The target is the copper resistance protein CopZ from Halomonas, or possibly one domain of it.

Target sequence: MVSNLFTTSRRWIGGLAVALLTAGHAYAQDVQVTDARVSLLPGEQPGAGYFQLYNAGDEAVILVGAESDAFENVELHVSSDQDGMAHMHAVEQVEIAPGERFAFAPKGHHLMLIGRQAALEAGDEVDVRLEFSDEQRLSVTFDVVSPAAL

Starting binder sequence: MSFAERLVEAFFKFLANNPELAELFKDMGDEEIIELGDMVEWYVEYLFDKEGLSEEKIEKKFEEFIKEFRKEFEKEARRRRRRRRRRRRRRRR

This is the structural model for those sequences.
Amino acid sequence: MVSNLFTTSRRWIGGLAVALLTAGHAYAQDVQVTDARVSLLPGEQPGAGYFQLYNAGDEAVILVGAESDAFENVELHVSSDQDGMAHMHAVEQVEIAPGERFAFAPKGHHLMLIGRQAALEAGDEVDVRLEFSDEQRLSVTFDVVSPAAL
Amino acid sequence: MSFAERLVEAFFKFLANNPELAELFKDMGDEEIIELGDMVEWYVEYLFDKEGLSEEKIEKKFEEFIKEFRKEFEKEARRRRRRRRRRRRRRRR
């Protein structure tokens, strides 16, 4: 399991110990990401990013975007059936309720990863920063996968 | 069968009909085959919805995609043969 919560946590500034002990509960950045992977197509084609997100906190979190130095652009997208054919479109946000496990998975929600900035191969790792509506960011390491490199 | 499903099927027929790739494809498990099909289908959706291409243009792009995928599969097939030869030489020692 990849633990990526640490890099986007709020910084704690020193002060009286009593005040610090009472401030932590609203800090509900208990978002956990697992199974993070990028499915790459050959050449300079875009990739799809998938992961599981668990909101262990007691307030909803709203994912509003993502960035990665490995790509020019990262978009939130969803695929859905329409008239017997799957179609994809961009979404501006995804809300994850307290205690919810939300999947970015094939045939559903995904990151669209556009404009590779460097060569990537199966087995490589890509850092992606998930962005939330409260302006916090969560750095997640995605494994690059390709069925051709089995 | 939808247009996307037809292209996925054509892709797998292409893999199965290439003798050198057939050995690599034969070694794939069910989950890996499903994931590959999902990736190819996603690419067709991308060409339809994000790039807005007609079916005719998608078919042409798909032919180019298959050629690139063939190069990657052939590269991996060569890597597997080299690994097998090294294992055989170690056994004979």

All structures and binding effects described here come from computation rather than measurement.

## Trial 1: Glu35Tyr

Glu35, in the binder's third helix, only grazes target Pro147. When Glu35Tyr is modeled, the complex with the target is destabilized. The tyrosine hydrogen-bonds to target Ser39 and lies against Val145 and Leu150, so the added contacts do not explain the result. The parent sequence is retained.

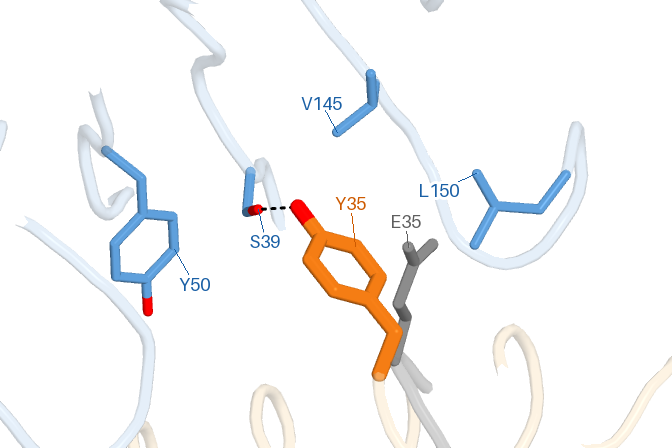
Glu35Tyr near target Ser39, Tyr50, Val145 and Leu150, with the old side chain in gray, the new one in orange and target residues in blue. Here and below, any dashes link polar atoms that lie close in one sampled model; the text counts only contacts that most of the models share.

## Trial 2: Tyr46Trp

Binder Tyr46, also in helix 3, rests against target Pro46, Met88 and Met112. For this binder, Tyr46Trp is predicted to hinder binding. Tryptophan keeps the proline and Met112 but loses Met88, and the hydrogen bond from binder Glu45 to target Ser79 also disappears. The larger ring may fit this hydrophobic patch less well and displace its neighbors. Tyrosine stays.

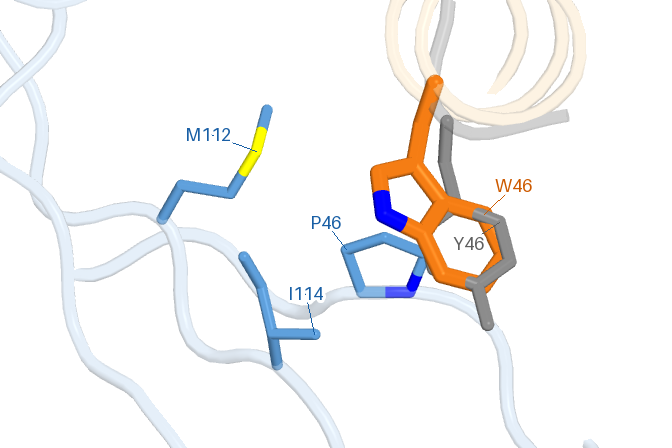
Tyr46Trp with target Pro46, Met112 and Ile114, the old binder superimposed on the new pose.

## Trial 3: Glu68Gln

Glu68, in binder helix 4, makes only glancing contact with target loop residues Pro42 and Gly43. Assuming the binder acquires Glu68Gln, the complex is expected to be about as stable as before. Glutamine brushes the same residues and target Gln45, which suggests that the negative charge contributes little at this edge of the interface. The parent sequence is unchanged.

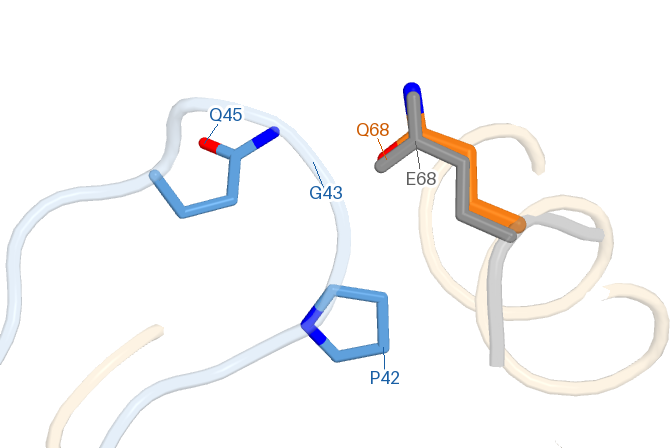
Glu68Gln beside target Pro42, Gly43 and Gln45.

## Trial 4: Glu68Lys

This substitution reverses the charge of binder Glu68, at the fringe of target Pro42 and Gly43. When Glu68Lys is modeled, the stability of the complex is essentially unaffected. Lysine skims the same loop. Acidic, neutral and basic side chains thus fare alike here, probably because they remain mostly in solvent. Glutamate is kept.

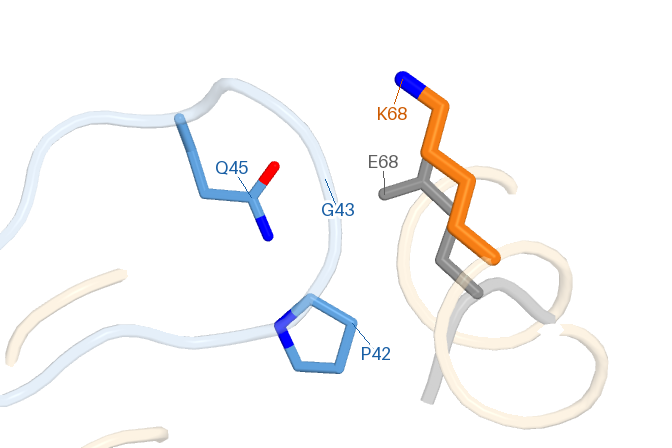
Glu68Lys beside target Pro42, Gly43 and Gln45.

## Trial 5: Glu35Leu and Glu68Thr

Both binder glutamates are peripheral, Glu35 near target Pro147 and Glu68 near target Pro42 and Gly43. For this binder, Glu35Leu with Glu68Thr is predicted to hinder binding. Leu35 only brushes target Ser39, Tyr50, Pro106 and Val145, while Thr68 remains marginal. The earlier trials make position 35 the likelier cause, although threonine's low helix propensity could also matter. Neither substitution is adopted.

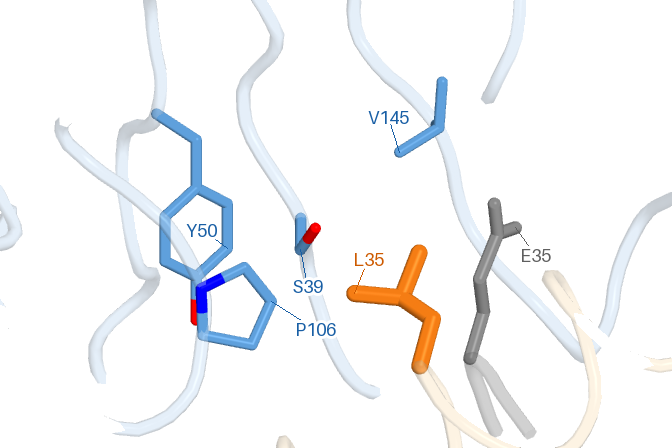
Glu35Leu with target Ser39, Tyr50, Pro106 and Val145.

## Trial 6: Glu45Leu

Glu45, in binder helix 3, hydrogen-bonds to target Ser79 and contacts Ala86. Assuming the binder acquires Glu45Leu, the complex is expected to be more stable. Leucine gives up the hydrogen bond, keeps Ala86 and reaches target Met88. Covering these nonpolar strand residues with a hydrophobic side chain is plausibly worth more than a polar bond that requires partly desolvating a charge. Glu45Leu enters the parent sequence.

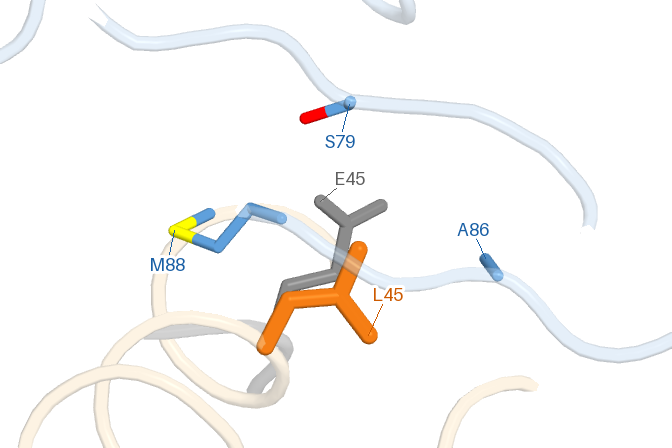
Glu45Leu with target Ser79, Ala86 and Met88.

## Trial 7: Glu32Asp and Lys50Leu

In binder helix 3, Glu32 lightly touches target Leu150, while Lys50 forms a salt bridge with target Glu75 and lies against Met112. When Glu32Asp and Lys50Leu are modeled together, the complex is destabilized. Asp32 stays marginal, and Leu50 contacts target His77 and Met88 in place of the lysine's partners. Leaving Glu75 without a polar partner is a plausible cause, but aspartate may also weaken the helix. Both substitutions are discarded.

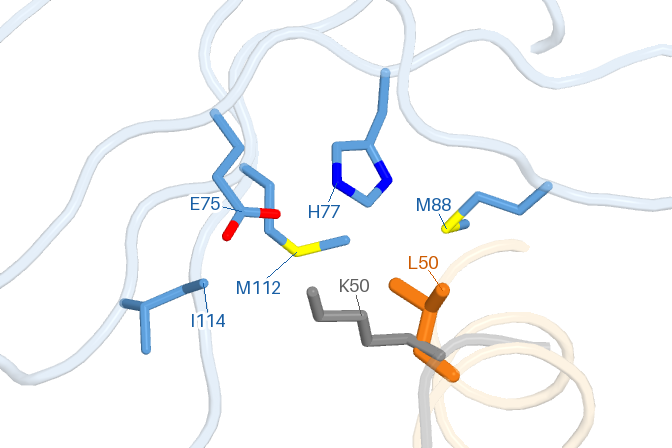
Lys50Leu with target Glu75, His77, Met88, Met112 and Ile114.

## Trial 8: Glu41Phe and Asp49His

Binder Glu41 forms a salt bridge with target Lys107. Binder Asp49, two turns along helix 3, contacts target His87 and Met88, hydrogen-bonding to the former and to the backbone of the latter. For this binder, Glu41Phe with Asp49His is predicted to hinder binding severely. The complex can no longer be placed reliably, so new contacts cannot be assigned. Removing both carboxylates may eliminate anchors that orient the helix, though their separate contributions are unknown. The parent sequence stands.

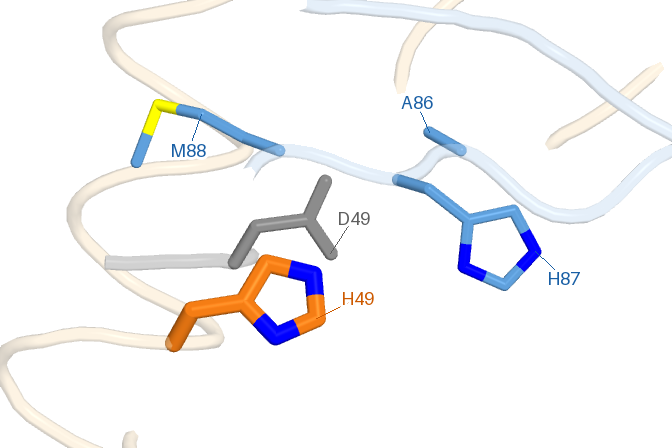
Asp49His with target Ala86, His87 and Met88.

## Trial 9: Met39Gln and Tyr43Lys

In binder helix 3, Met39 rests on target Leu41 and Pro147, and Tyr43 contacts target Leu41 and hydrogen-bonds to Gln45. Assuming the binder acquires Met39Gln and Tyr43Lys, the complex is expected to be far less stable. No trustworthy binding geometry emerges. Making both side chains more polar may strip nonpolar cover from target Leu41, but the loss cannot be assigned to either alone. Neither is carried forward.

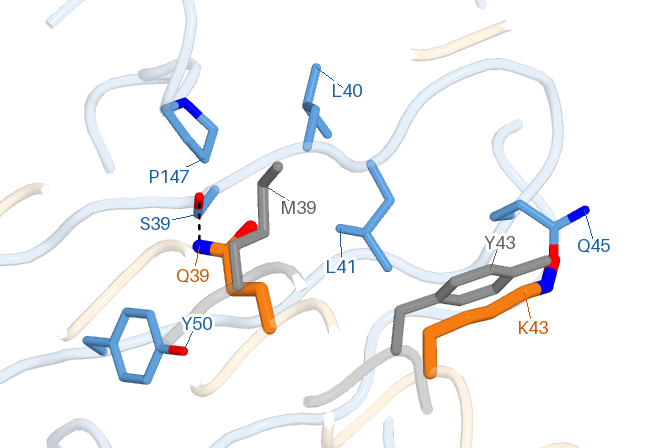
Met39Gln and Tyr43Lys with target Ser39, Leu40, Leu41, Gln45, Tyr50 and Pro147.

## Trial 10: Trp42Leu

Trp42, central in binder helix 3, contacts target Leu41, Pro46, Gly47, Ala48, Met88 and Met112, and lies against and hydrogen-bonds to His110. When Trp42Leu is modeled, the complex is stabilized. Leucine retains only His110 and Met112, and binder Tyr43 loses its hydrogen bond to target Gln45. However, binder Glu35 gains a salt bridge with target Arg37 and a hydrogen bond to Ser39. The smaller hydrophobic side chain may let the helix settle more favorably despite touching less of the target itself. Trp42Leu joins the parent sequence.

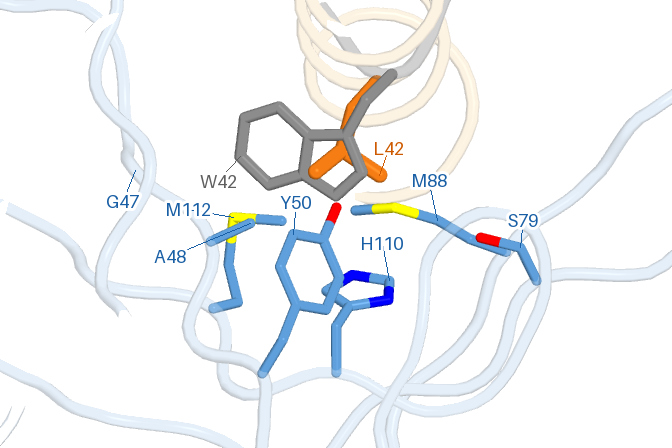
Trp42Leu with target Gly47, Ala48, Tyr50, Ser79, Met88, His110 and Met112.

## Trial 11: Leu42Lys

Binder Leu42 sits against target His110 and Met112. For this binder, Leu42Lys is predicted to hinder binding. Lysine contacts target Ala48 and His110 but leaves Met112, which binder Tyr46 also loses. A charge with no salt-bridge partner is probably costly here. Taken with the tryptophan result, this suggests that the site prefers a medium-sized nonpolar residue. Leucine remains.

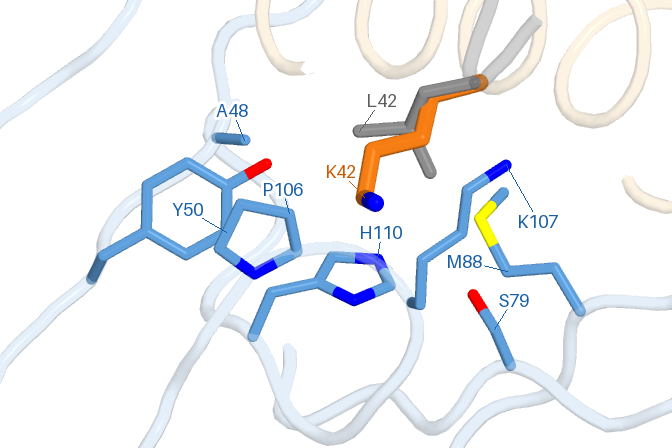
Leu42Lys with target Ala48, Tyr50, Ser79, Met88, Pro106, Lys107 and His110.

## Trial 12: Phe65Asn

Phe65, in binder helix 4, covers target loop residues Leu41 and Gln45. Assuming the binder acquires Phe65Asn, the complex is expected to be less stable. Asparagine scarcely reaches Gln45 and leaves Leu41, while binder Val40 and Phe69 lose contact with target Leu41 and Ala148, respectively. The aromatic ring likely supports a hydrophobic cluster that a small polar side chain cannot maintain. Phenylalanine is retained.

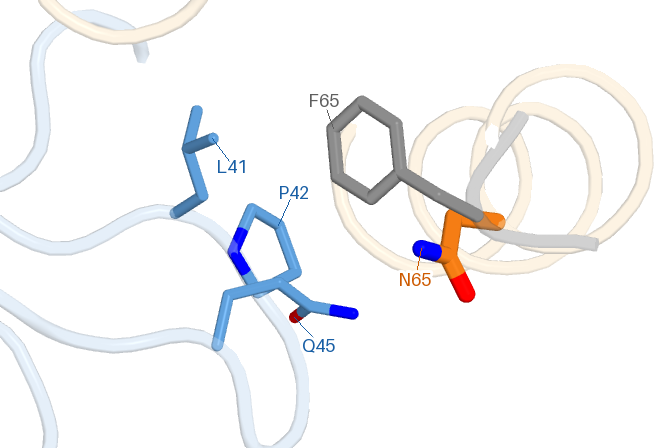
Phe65Asn with target Leu41, Pro42 and Gln45.

## Trial 13: Met39Glu and Phe48Arg

In the parent sequence, binder Met39 now contacts target Ser39, Leu41, Gly47 and Ala48, while binder Phe48, farther along helix 3, only grazes target His87. When Met39Glu and Phe48Arg are modeled together, the complex is stabilized.

Glu39 hydrogen-bonds to target Tyr50 and lies against Ser39, Leu41 and Pro147. Arg48 hydrogen-bonds to target His87 and the backbone of Ala86. These bonds may outweigh the loss of binder Glu35's links to target Arg37 and Ser39, but neither substitution can be credited alone. Since position 39 accepts a polar residue here, suspicion in trial 9 shifts toward Tyr43Lys, although the parent differs. Both new substitutions enter the parent sequence.

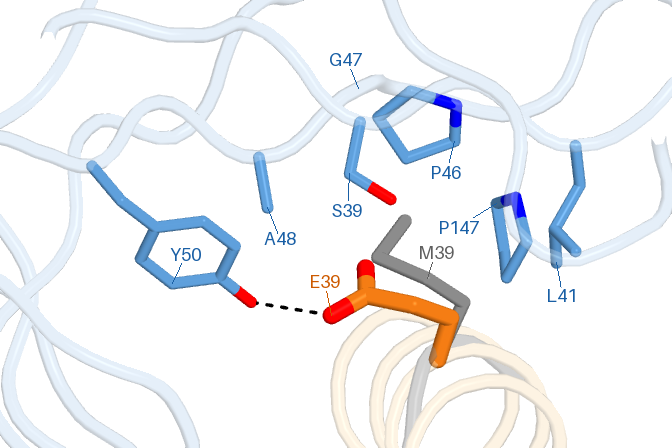
Met39Glu with target Ser39, Leu41, Pro46, Gly47, Ala48, Tyr50 and Pro147.

## Trial 14: Ala4Val

Ala4, in binder helix 1, has no persistent contact with the target. For this binder, Ala4Val is predicted to be roughly binding-neutral. Valine also stays clear of the target, which probably explains the tolerance, although nearby binder Ser2 loses contact with target Met85. Alanine is kept.

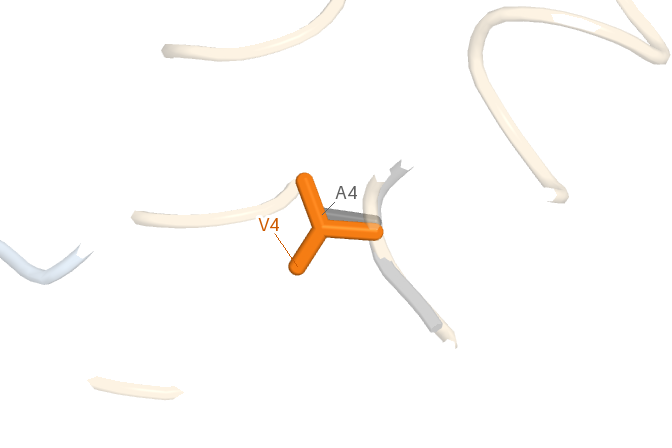
Ala4Val, with no target residue close enough to be drawn.

## Trial 15: Lys13Asp

Lys13, also in binder helix 1, does not steadily engage the target. Assuming the binder acquires Lys13Asp, the complex is expected to be about as stable as before. Aspartate finds no lasting partner either, so the charge reversal appears too remote to matter. The parent sequence is unchanged.

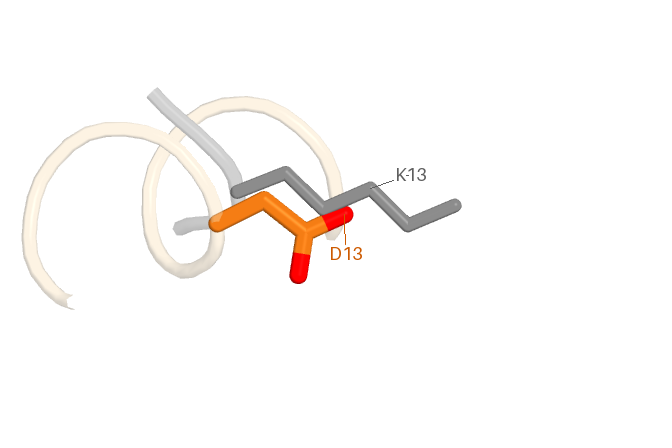
Lys13Asp, with no target residue near enough to be shown.

## Trial 16: Lys50Tyr

Binder Lys50, in helix 3, forms a salt bridge with target Glu75. When Lys50Tyr is modeled, the stability of the complex is essentially unaffected. Tyrosine hydrogen-bonds to Glu75 and lies against target His77 and Ile114, apparently compensating for the lost charge pair. Unlike the leucine in trial 7, both lysine and tyrosine offer Glu75 a hydrogen-bond donor. Lysine stays.

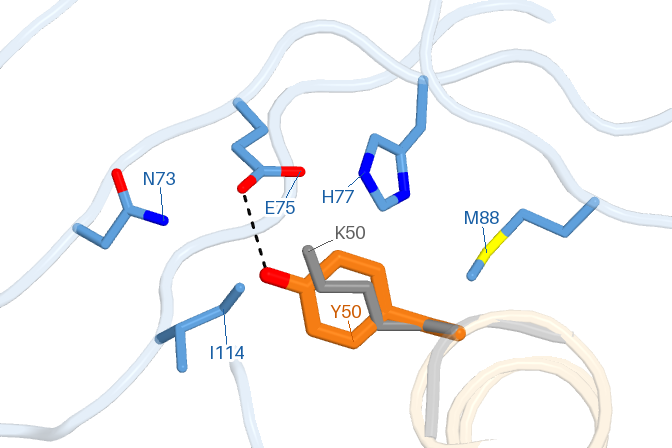
Lys50Tyr with target Asn73, Glu75, His77, Met88 and Ile114.

## Final design and target preferences

The best design carries Met39Glu, Trp42Leu, Glu45Leu and Phe48Arg. It is predicted to bind far better than the starting binder, with a confidently modeled interface.

Final binder sequence: MSFAERLVEAFFKFLANNPELAELFKDMGDEEIIELGDEVELYVLYLRDKEGLSEEKIEKKFEEFIKEFRKEFEKEARRRRRRRRRRRRRRRR

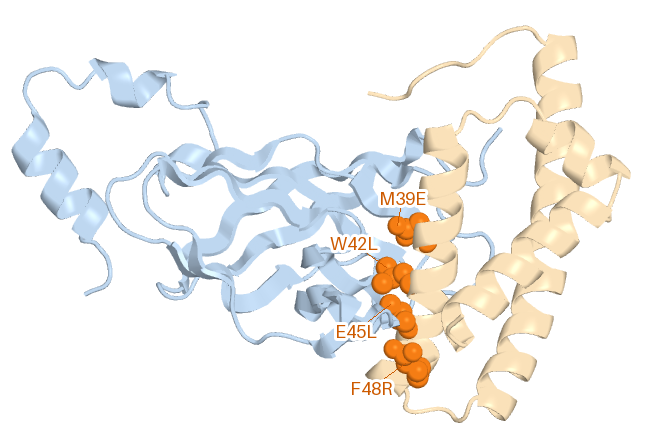
The whole final complex, with the target in pale blue, the binder in pale orange and side chains that differ from the start as orange spheres.

The predictions favor an interface carried mainly by binder helix 3, with a nonpolar center over target Ala86, Met88, His110 and Met112. Leucine suits binder positions 42 and 45, and tyrosine suits position 46. Binder Tyr43, Phe65 and Phe69 cover the target loop from Leu41 to Pro46, where the results support keeping an aromatic ring at 65 and, less certainly, at 43.

Around this center, the predictions favor polar side chains with specific partners. Binder Glu39 pairs with target Tyr50, binder Arg48 with target Ala86 and His87, binder Asp38 and Glu41 with target Lys107, and binder Asp49 with the backbone of target Met88. The evidence for positions 39, 41, 48 and 49 comes only from paired substitutions, and position 38 is untested. Binder position 50 appears to need a donor for target Glu75, either lysine or tyrosine.

Binder positions 4, 13 and 68 offer little predicted gain. The changes to avoid are tryptophan at 42 or 46, lysine at 42, asparagine at 65, tyrosine and possibly leucine at 35, and the pairs Glu41Phe with Asp49His and Met39Gln with Tyr43Lys.